Antibody Fv variants against a bacterial DUF4160 protein

The target is a bacterial DUF4160 domain-containing protein. Its binding site is a mostly helical surface with a short loop alongside, and the binder is an antibody Fv with a heavy and a light chain.

Target sequence: MPTLKHFRHCRLTIYPNEHGTPHFHLEFVDGDRCSVAIETLEILIGEVRPARKMTEALAWAGENRELLLEKWEEITR

Starting Fv: VH: QVQLQQSGPRLVRPSQTLSLTCAISGDTSKLYLYWGSWIRQSPSRGLEWLGRTLRFSPGSNDYAVSVKSRITVNPDTSRNQFTLQLNSVTPEDTALYYCARVPIATNSFDIWGQGTLVTVSS VL: QSALTQPASVSGSPGQSITISCTGTSSDIGGYNRVSWYQQHPDKAPKVLLYEVSKRASGVSSRFSGSKSGNTASLTISGLQAEDQADYHCSSKATDPYNVFGGGTKLTVL

Folding the sequences together gives this model.
Amino acid sequence: MPTLKHFRHCRLTIYPNEHGTPHFHLEFVDGDRCSVAIETLEILIGEVRPARKMTEALAWAGENRELLLEKWEEITR
Amino acid sequence: QVQLQQSGPRLVRPSQTLSLTCAISGDTSKLYLYWGSWIRQSPSRGLEWLGRTLRFSPGSNDYAVSVKSRITVNPDTSRNQFTLQLNSVTPEDTALYYCARVPIATNSFDIWGQGTLVTVSS
Amino acid sequence: QSALTQPASVSGSPGQSITISCTGTSSDIGGYNRVSWYQQHPDKAPKVLLYEVSKRASGVSSRFSGSKSGNTASLTISGLQAEDQADYHCSSKATDPYNVFGGGTKLTVL
């Protein structure tokens, strides 16, 4: 699974063979995980506690939203 | 509803440090989704973005190249505030200073403080 | 110099439509779909009108619309009203620095 970005406490991944709303996955070292909509940065599935530990990843994703949409199109084609 | 209230001195002498505070009130439950940002406005330069900080992401501070050597923007997590410090000011730093919040998803300045006119003069 | 170029002034009569341009480069307007527009009345803070090129902020009239083509974004105000007389600023996400503004446009309503 190609991880697109590693953060201090989690990794950000776009999986092949995904459908529906363009999204990425965050997988934390403590076992928390979720999927996040690229356009809105809202959680689609899963739970992360406390929610503020998502901030670093969401800030990077917000700055790179155009790149993430391009990668979604490439990876899920 | 979220509001931003600015405070700080209006007169600063050349070579000193300009310090401003932006206090956030109202619904603060989702502050982790917003940048705190500083912008200034002058007749000669219009609106000029200065820098930003993110409350729950240490080291997530970004600054405009024009001020990068002199600026610090930090959150004050104990008070729902963020600050601007601009070192070694000159009369060219005279401007109307605004704080604003910026959703991380959209990169728009969706709520602004009231503005603080800072004059740099001897 | 502002990073984005706007006309210094535009004018129109009540009921007309006007368009304000905002031109940048491939490192800002051309590279991202993150253009915002702000209205600023005298002695007031700016207020967001549009974000992400064409999305209206909450409570903003549908008379305000936005678009972009290449490196140029546009704000259109239809059905011009006296209270639209204000300064208008564009901004965009950029590669470096992270945010850039236009020089501002003074709209006069005759």

Numbering runs sequentially along each chain and follows no antibody scheme. The helical part of the site spans target A51 to E66, with uncharged T55, L58 and A59 in the middle and charged E63, R65 and E66 at one end. The loop supplies target E39, T40 and L41.

All structures and binding effects here are computed estimates that await experimental confirmation. Each design is made from the baseline, meaning the best design so far, and is compared with it. The starting Fv is the first baseline.

Design 1. With light R34->Y, the Fv is predicted to bind the target far more loosely. The CDR-L1 arginine forms a salt bridge with target E66, hydrogen-bonds to the backbone of target G62 and lies against target R65 despite their like charges. The tyrosine variant has no reliable pose, which suggests that a neutral ring cannot replace these polar links.

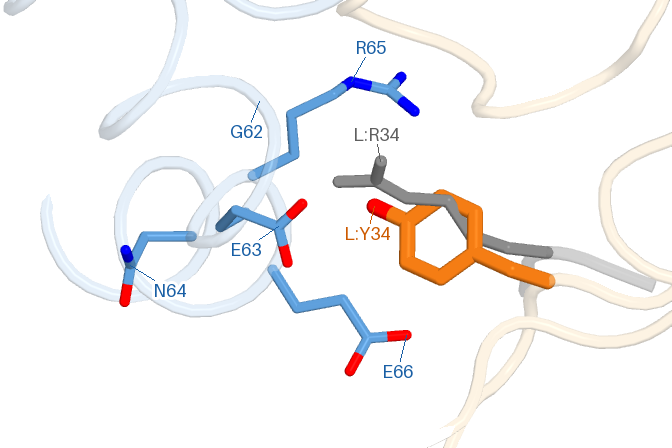
Light R34->Y beside target G62 to E66, with the old side chain in gray, the new one in orange and target residues in blue. Each close-up shows one of several predicted models, with close polar atoms joined by dashes; only those that persist from model to model count as bonds in the text.

Design 2. The variant with light N33->K and light R34->N is modelled as a severely compromised binder. Light N33 only grazes target E66 in the baseline, and the mutant settles into no dependable pose. A lysine next door apparently cannot make up for the lost arginine, though the two mutations are not separated here.

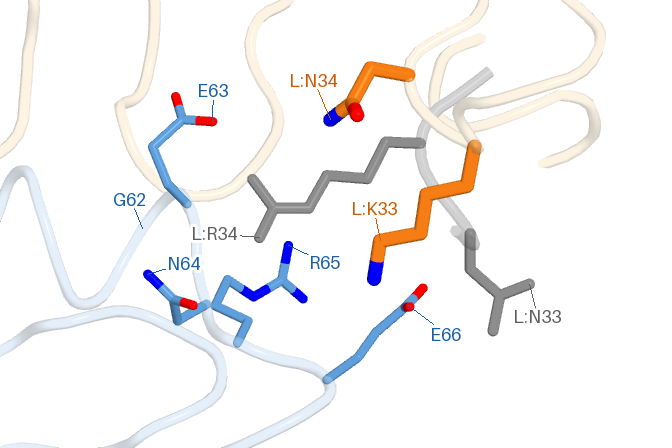
Light N33->K and light R34->N near target G62 to E66.

Design 3. Grafting heavy R52->Y and light R34->N onto the baseline is expected to loosen its grip greatly. Heavy R52, in CDR-H2, pairs with target E63, while light R34 pairs with target E66. Removing both positive charges probably deprives this acidic end of the site of two anchors, and no trustworthy complex emerges.

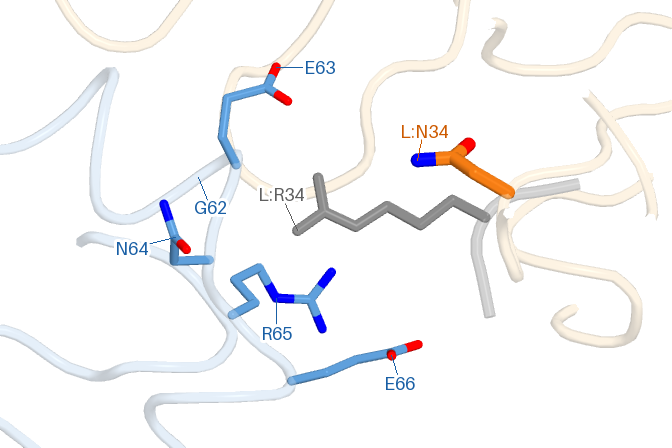
Light R34->N, one mutation of the pair, with target G62 to E66.

Design 4. In predicted binding, heavy R52->N makes the Fv inferior to the baseline. The short, neutral asparagine loses the salt bridge to target E63 and finds no lasting partner. Heavy Y32 gives up its contact with target R52 and its backbone hydrogen bond to target T55. New packing by heavy Y32, L33 and S57, on target L58, L41 and T55 respectively, seems not to compensate.

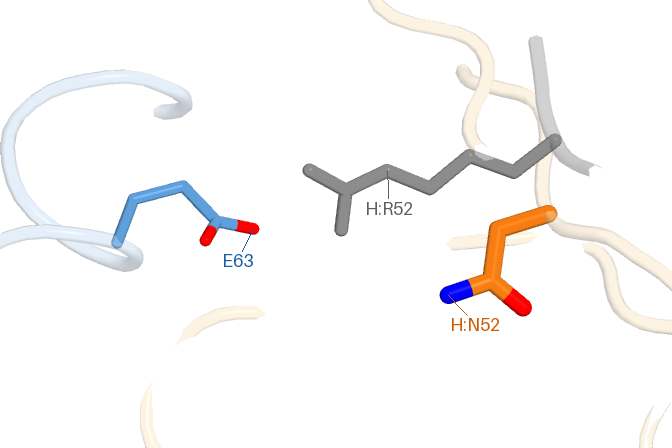
Heavy R52->N and target E63.

Design 5. With heavy R52->Y alone, computed binding is much looser. The variant cannot be placed on the target with confidence, even with light R34 intact. Tyrosine offers bulk and a hydroxyl group, so the likely shortfall is the positive charge that complements target E63.

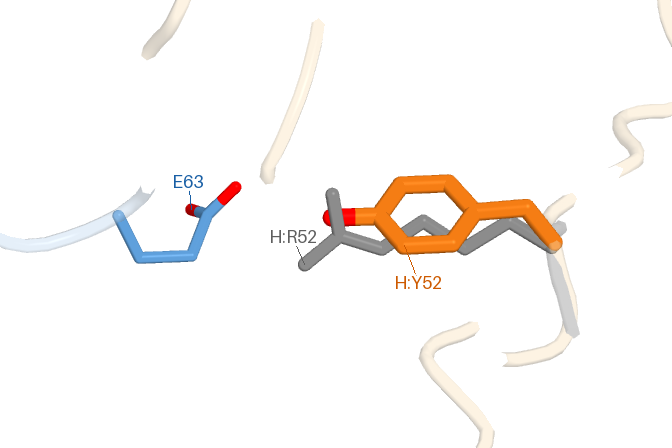
Heavy R52->Y near target E63, with the variant laid onto the baseline pose.

Design 6. Variant heavy W35->N behaves in the prediction as a badly weakened binder. This CDR-H1 tryptophan only brushes target A59 and E63, yet the asparagine variant has no convincing pose. Such light contacts do not explain the loss; the large ring may support the surrounding loops.

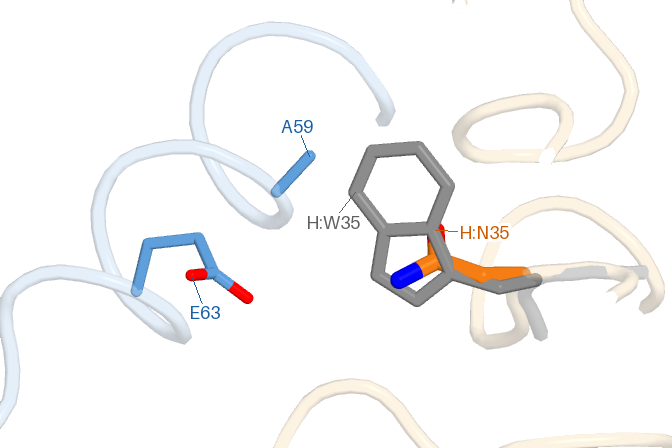
Heavy W35->N near target A59 and E63, with the variant laid onto the baseline pose.

Design 7. Adding heavy I104->N and heavy T106->Y leaves the modelled grip about unchanged. In CDR-H3, the isoleucine's packing on target L58 gives way to glancing contacts with target L41, L58, A59 and G62. The tyrosine just reaches target E39 and T40, where threonine has no stable contact. Heavy A105 gains target T40, and heavy Y32 gains target M54 and L58 but loses its hydrogen bond. Gains and losses may cancel, and neither mutation is kept.

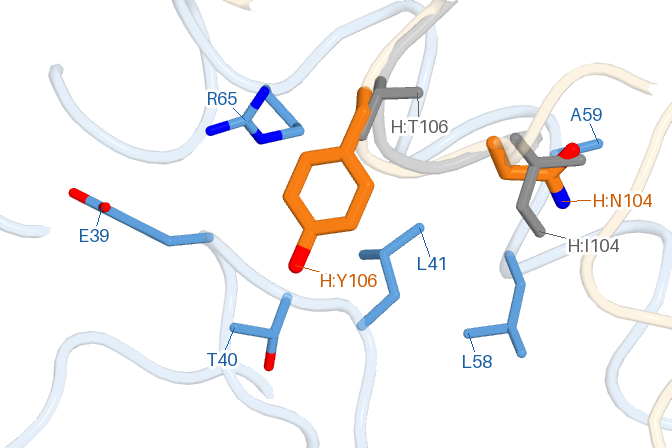
Heavy I104->N and heavy T106->Y with target E39, T40, L41, L58, A59 and R65.

Design 8. For binding the target, heavy Y32->R is predicted to make the Fv inferior to the baseline. The CDR-H1 tyrosine rests on target A51 and R52 and makes a backbone hydrogen bond to target T55. Arginine holds no persistent contact, although heavy L33 picks up target L58. A positive side chain plausibly suits the neighbourhood of target R52 less well than an aromatic ring.

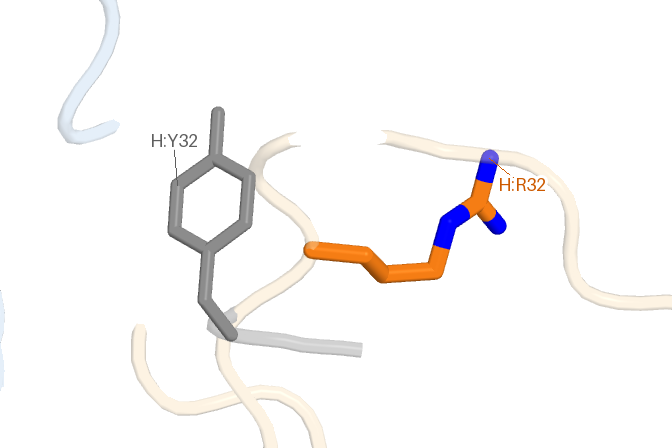
Heavy Y32->R, with the old binder laid onto the new pose.

Design 9. With light E52->W, the Fv is predicted to bind more tightly. This CDR-L2 position trades a salt bridge with target R65 for packing against target E39 and R65. Heavy A105 gains contact with target T40 and loses its backbone hydrogen bond to target R65. A broad ring can lie well against arginine, and removing a negative charge near target E39 may also help. This design becomes the baseline.

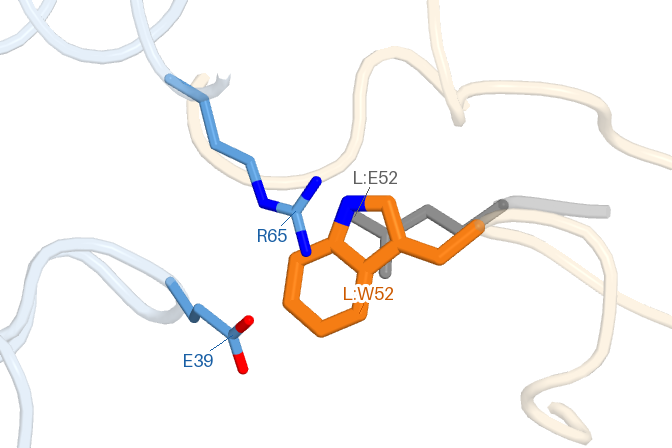
Light E52->W with target E39 and R65.

Design 10. The variant with light N33->L and light R34->H is computed to be a much poorer binder. In the current baseline, light N33 has a backbone hydrogen bond to target E66, and light R34 retains its links to target G62, R65 and E66. The mutant's placement is uncertain. Histidine is shorter and mostly neutral, so the lost salt bridge is a likely cause, although the leucine may contribute.

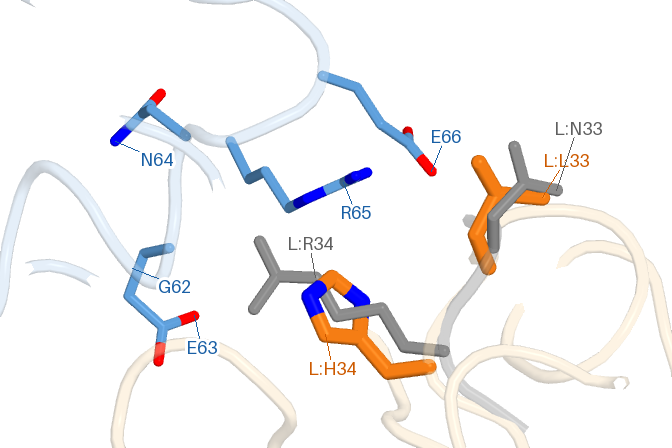
Light N33->L and light R34->H beside target G62 to E66.

Design 11. Grafting light R34->F onto the baseline sharply loosens its predicted grip. Phenylalanine still lies against target R65, but the salt bridge to target E66 and the hydrogen bond to target G62 disappear, and heavy I104 comes off target A59. Packing alone appears insufficient at this position.

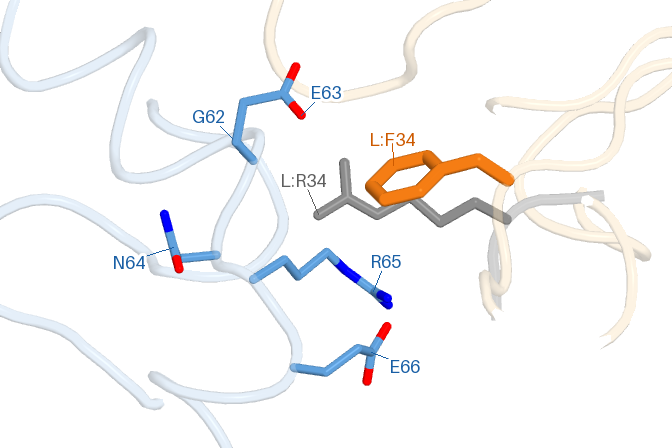
Light R34->F beside target G62 to E66.

Design 12. In modelled binding, light K93->Y puts the Fv below the baseline. The CDR-L3 lysine forms a salt bridge with target E63. Tyrosine keeps the packing on that glutamate and hydrogen-bonds to it, while light R34 loses its bond to the target G62 backbone. A neutral hydrogen bond seems an incomplete substitute for the charge pair.

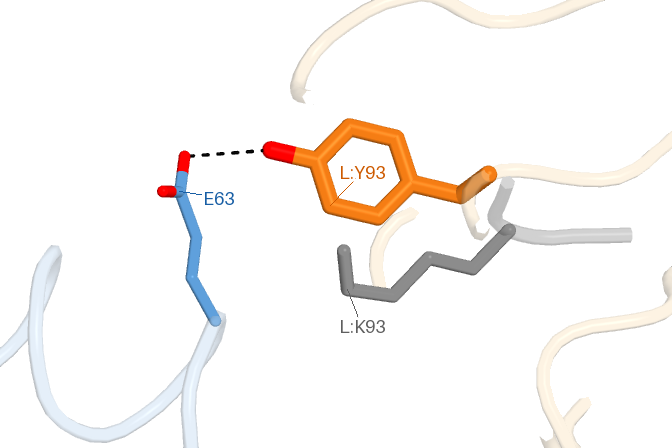
Light K93->Y and target E63.

Design 13. With heavy Y32->T and heavy S57->R, binding is expected to be far looser. The pair removes the ring that covers target A51 and R52, and puts a long charged side chain where a CDR-H2 serine skims target T55 and E56. No reliable pose results, and either lost packing or crowding could be responsible.

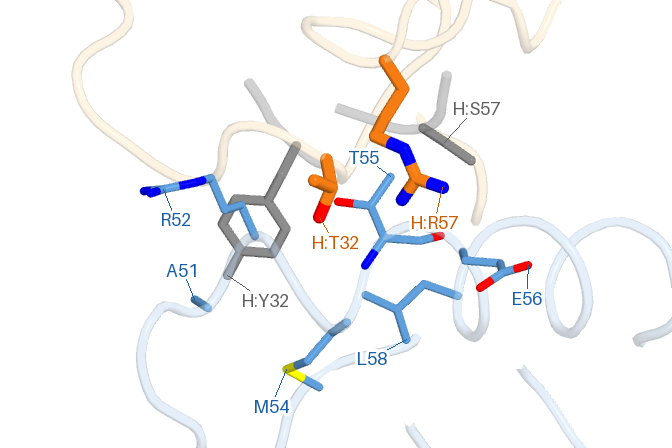
Heavy Y32->T and heavy S57->R laid onto the baseline pose, near target A51, R52, T55 and E56.

Design 14. The variant with heavy Y32->L and heavy F56->L is modelled as a greatly compromised binder. Heavy L32 hardly reaches target A51, and heavy L56 loses the phenylalanine's packing on target R52 and T55. Heavy L33 gains target T55 and L58, apparently too little in return. Being hydrophobic may not be enough here without the reach of an aromatic ring, though each mutation's share is unknown.

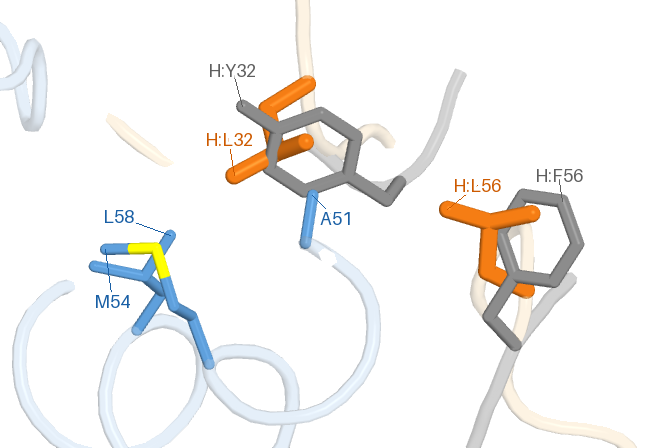
Heavy Y32->L and heavy F56->L with target A51, M54 and L58, the old binder laid onto the new pose.

Design 15. Introducing heavy S57->T loosens the baseline's computed grip. Serine and threonine both make only faint contact with target T55 and E56, so the contacts do not explain the result. The branched side chain may fit the CDR-H2 loop less well.

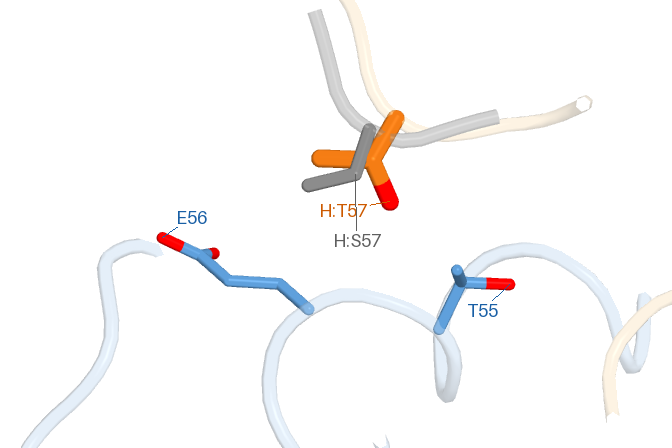
Heavy S57->T with target T55 and E56.

Design 16. In predicted binding, heavy R52->S makes the Fv far inferior to the baseline. Serine has neither the length nor the charge for the salt bridge to target E63, and the variant finds no settled pose. Together with the asparagine and tyrosine results, this points to a need for positive charge here.

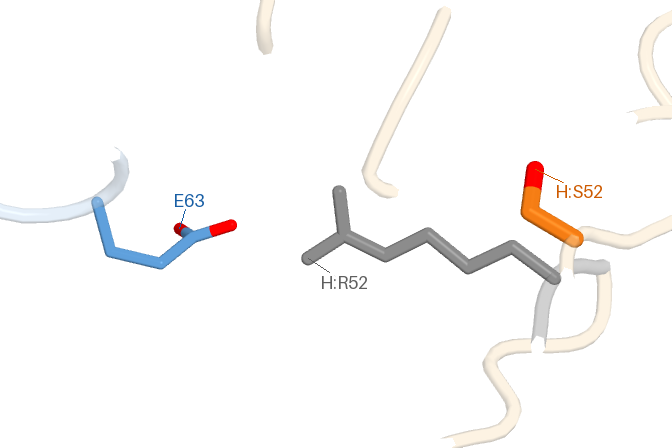
Heavy R52->S and target E63.

Design 17. With heavy I104->F, the Fv is predicted to bind far more tightly. The baseline isoleucine sits against target L41 and A59, whereas phenylalanine spreads across target T55, L58 and A59. Heavy W35 and L54 also gain packing on target A59, while light W52 loses target E39. The larger ring probably fills the space over the uncharged middle of the helix more completely. This design becomes the baseline.

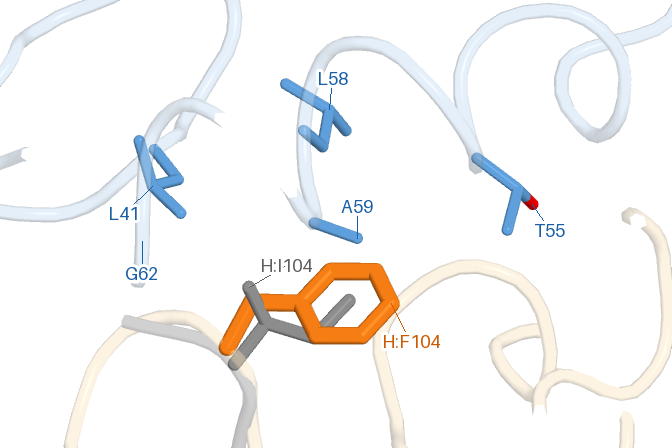
Heavy I104->F with target L41, T55, L58, A59 and G62.

Design 18. The variant with heavy N107->L and light Y98->P is computed to be an improved binder. In CDR-H3, the asparagine only grazes target G62 and E63, while leucine packs against target E63. Light position 98, in CDR-L3, has no sustained target contact with either side chain. The new packing is a plausible cause, but an effect of proline on loop shape cannot be excluded. Both mutations are kept.

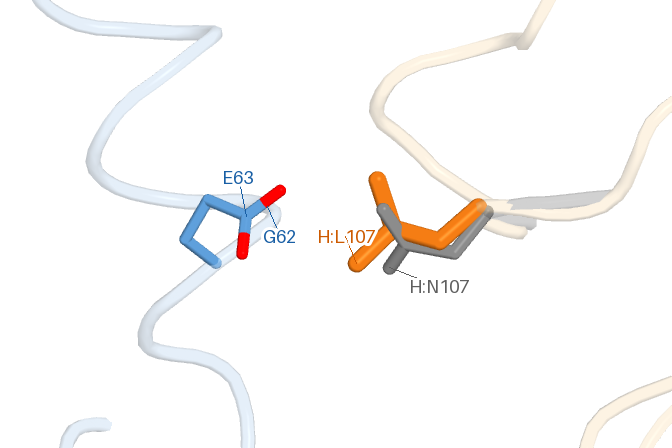
Heavy N107->L with target G62 and E63.

The best design overall is design 18, which carries light E52->W, heavy I104->F, heavy N107->L and light Y98->P. It is predicted to bind far better than the starting Fv, and its interface is modelled with confidence.

Final Fv: VH: QVQLQQSGPRLVRPSQTLSLTCAISGDTSKLYLYWGSWIRQSPSRGLEWLGRTLRFSPGSNDYAVSVKSRITVNPDTSRNQFTLQLNSVTPEDTALYYCARVPFATLSFDIWGQGTLVTVSS VL: QSALTQPASVSGSPGQSITISCTGTSSDIGGYNRVSWYQQHPDKAPKVLLYWVSKRASGVSSRFSGSKSGNTASLTISGLQAEDQADYHCSSKATDPPNVFGGGTKLTVL

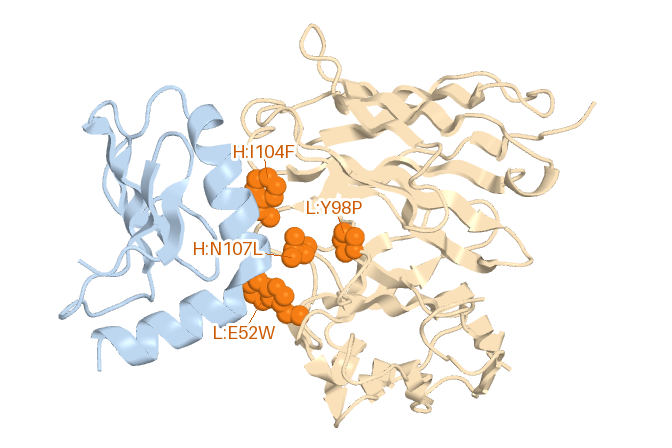
The whole final complex, with the target in pale blue, the binder in pale orange and side chains that differ from the start as orange spheres.

At the charged end of the site, the predictions favor long, positive side chains facing the glutamates. Heavy R52 and light K93 pair with target E63, while light R34 pairs with target E66 and hydrogen-bonds to the backbone of target G62 and E63. Charge matching is not preferred everywhere: at light position 52, tryptophan does better than glutamate, and in the final complex it lies against both target E39 and R65.

Along the rest of the site, the predictions favor aromatic and nonpolar cover. Heavy F104 spans target T55, L58 and A59, supported by heavy W35 and L54, and heavy Y32 and F56 cover the region of target A51, R52 and T55. Heavy A105 meets the loop at target T40 and L41. Heavy L107 adds packing on target E63, though it is assessed only together with light P98.

The predictions argue against neutral replacements for the three positive anchors, even ones that keep some packing or offer a hydrogen bond. They also disfavor giving up the rings of heavy Y32 and W35, and possibly that of heavy F56, or enlarging heavy S57 even to threonine.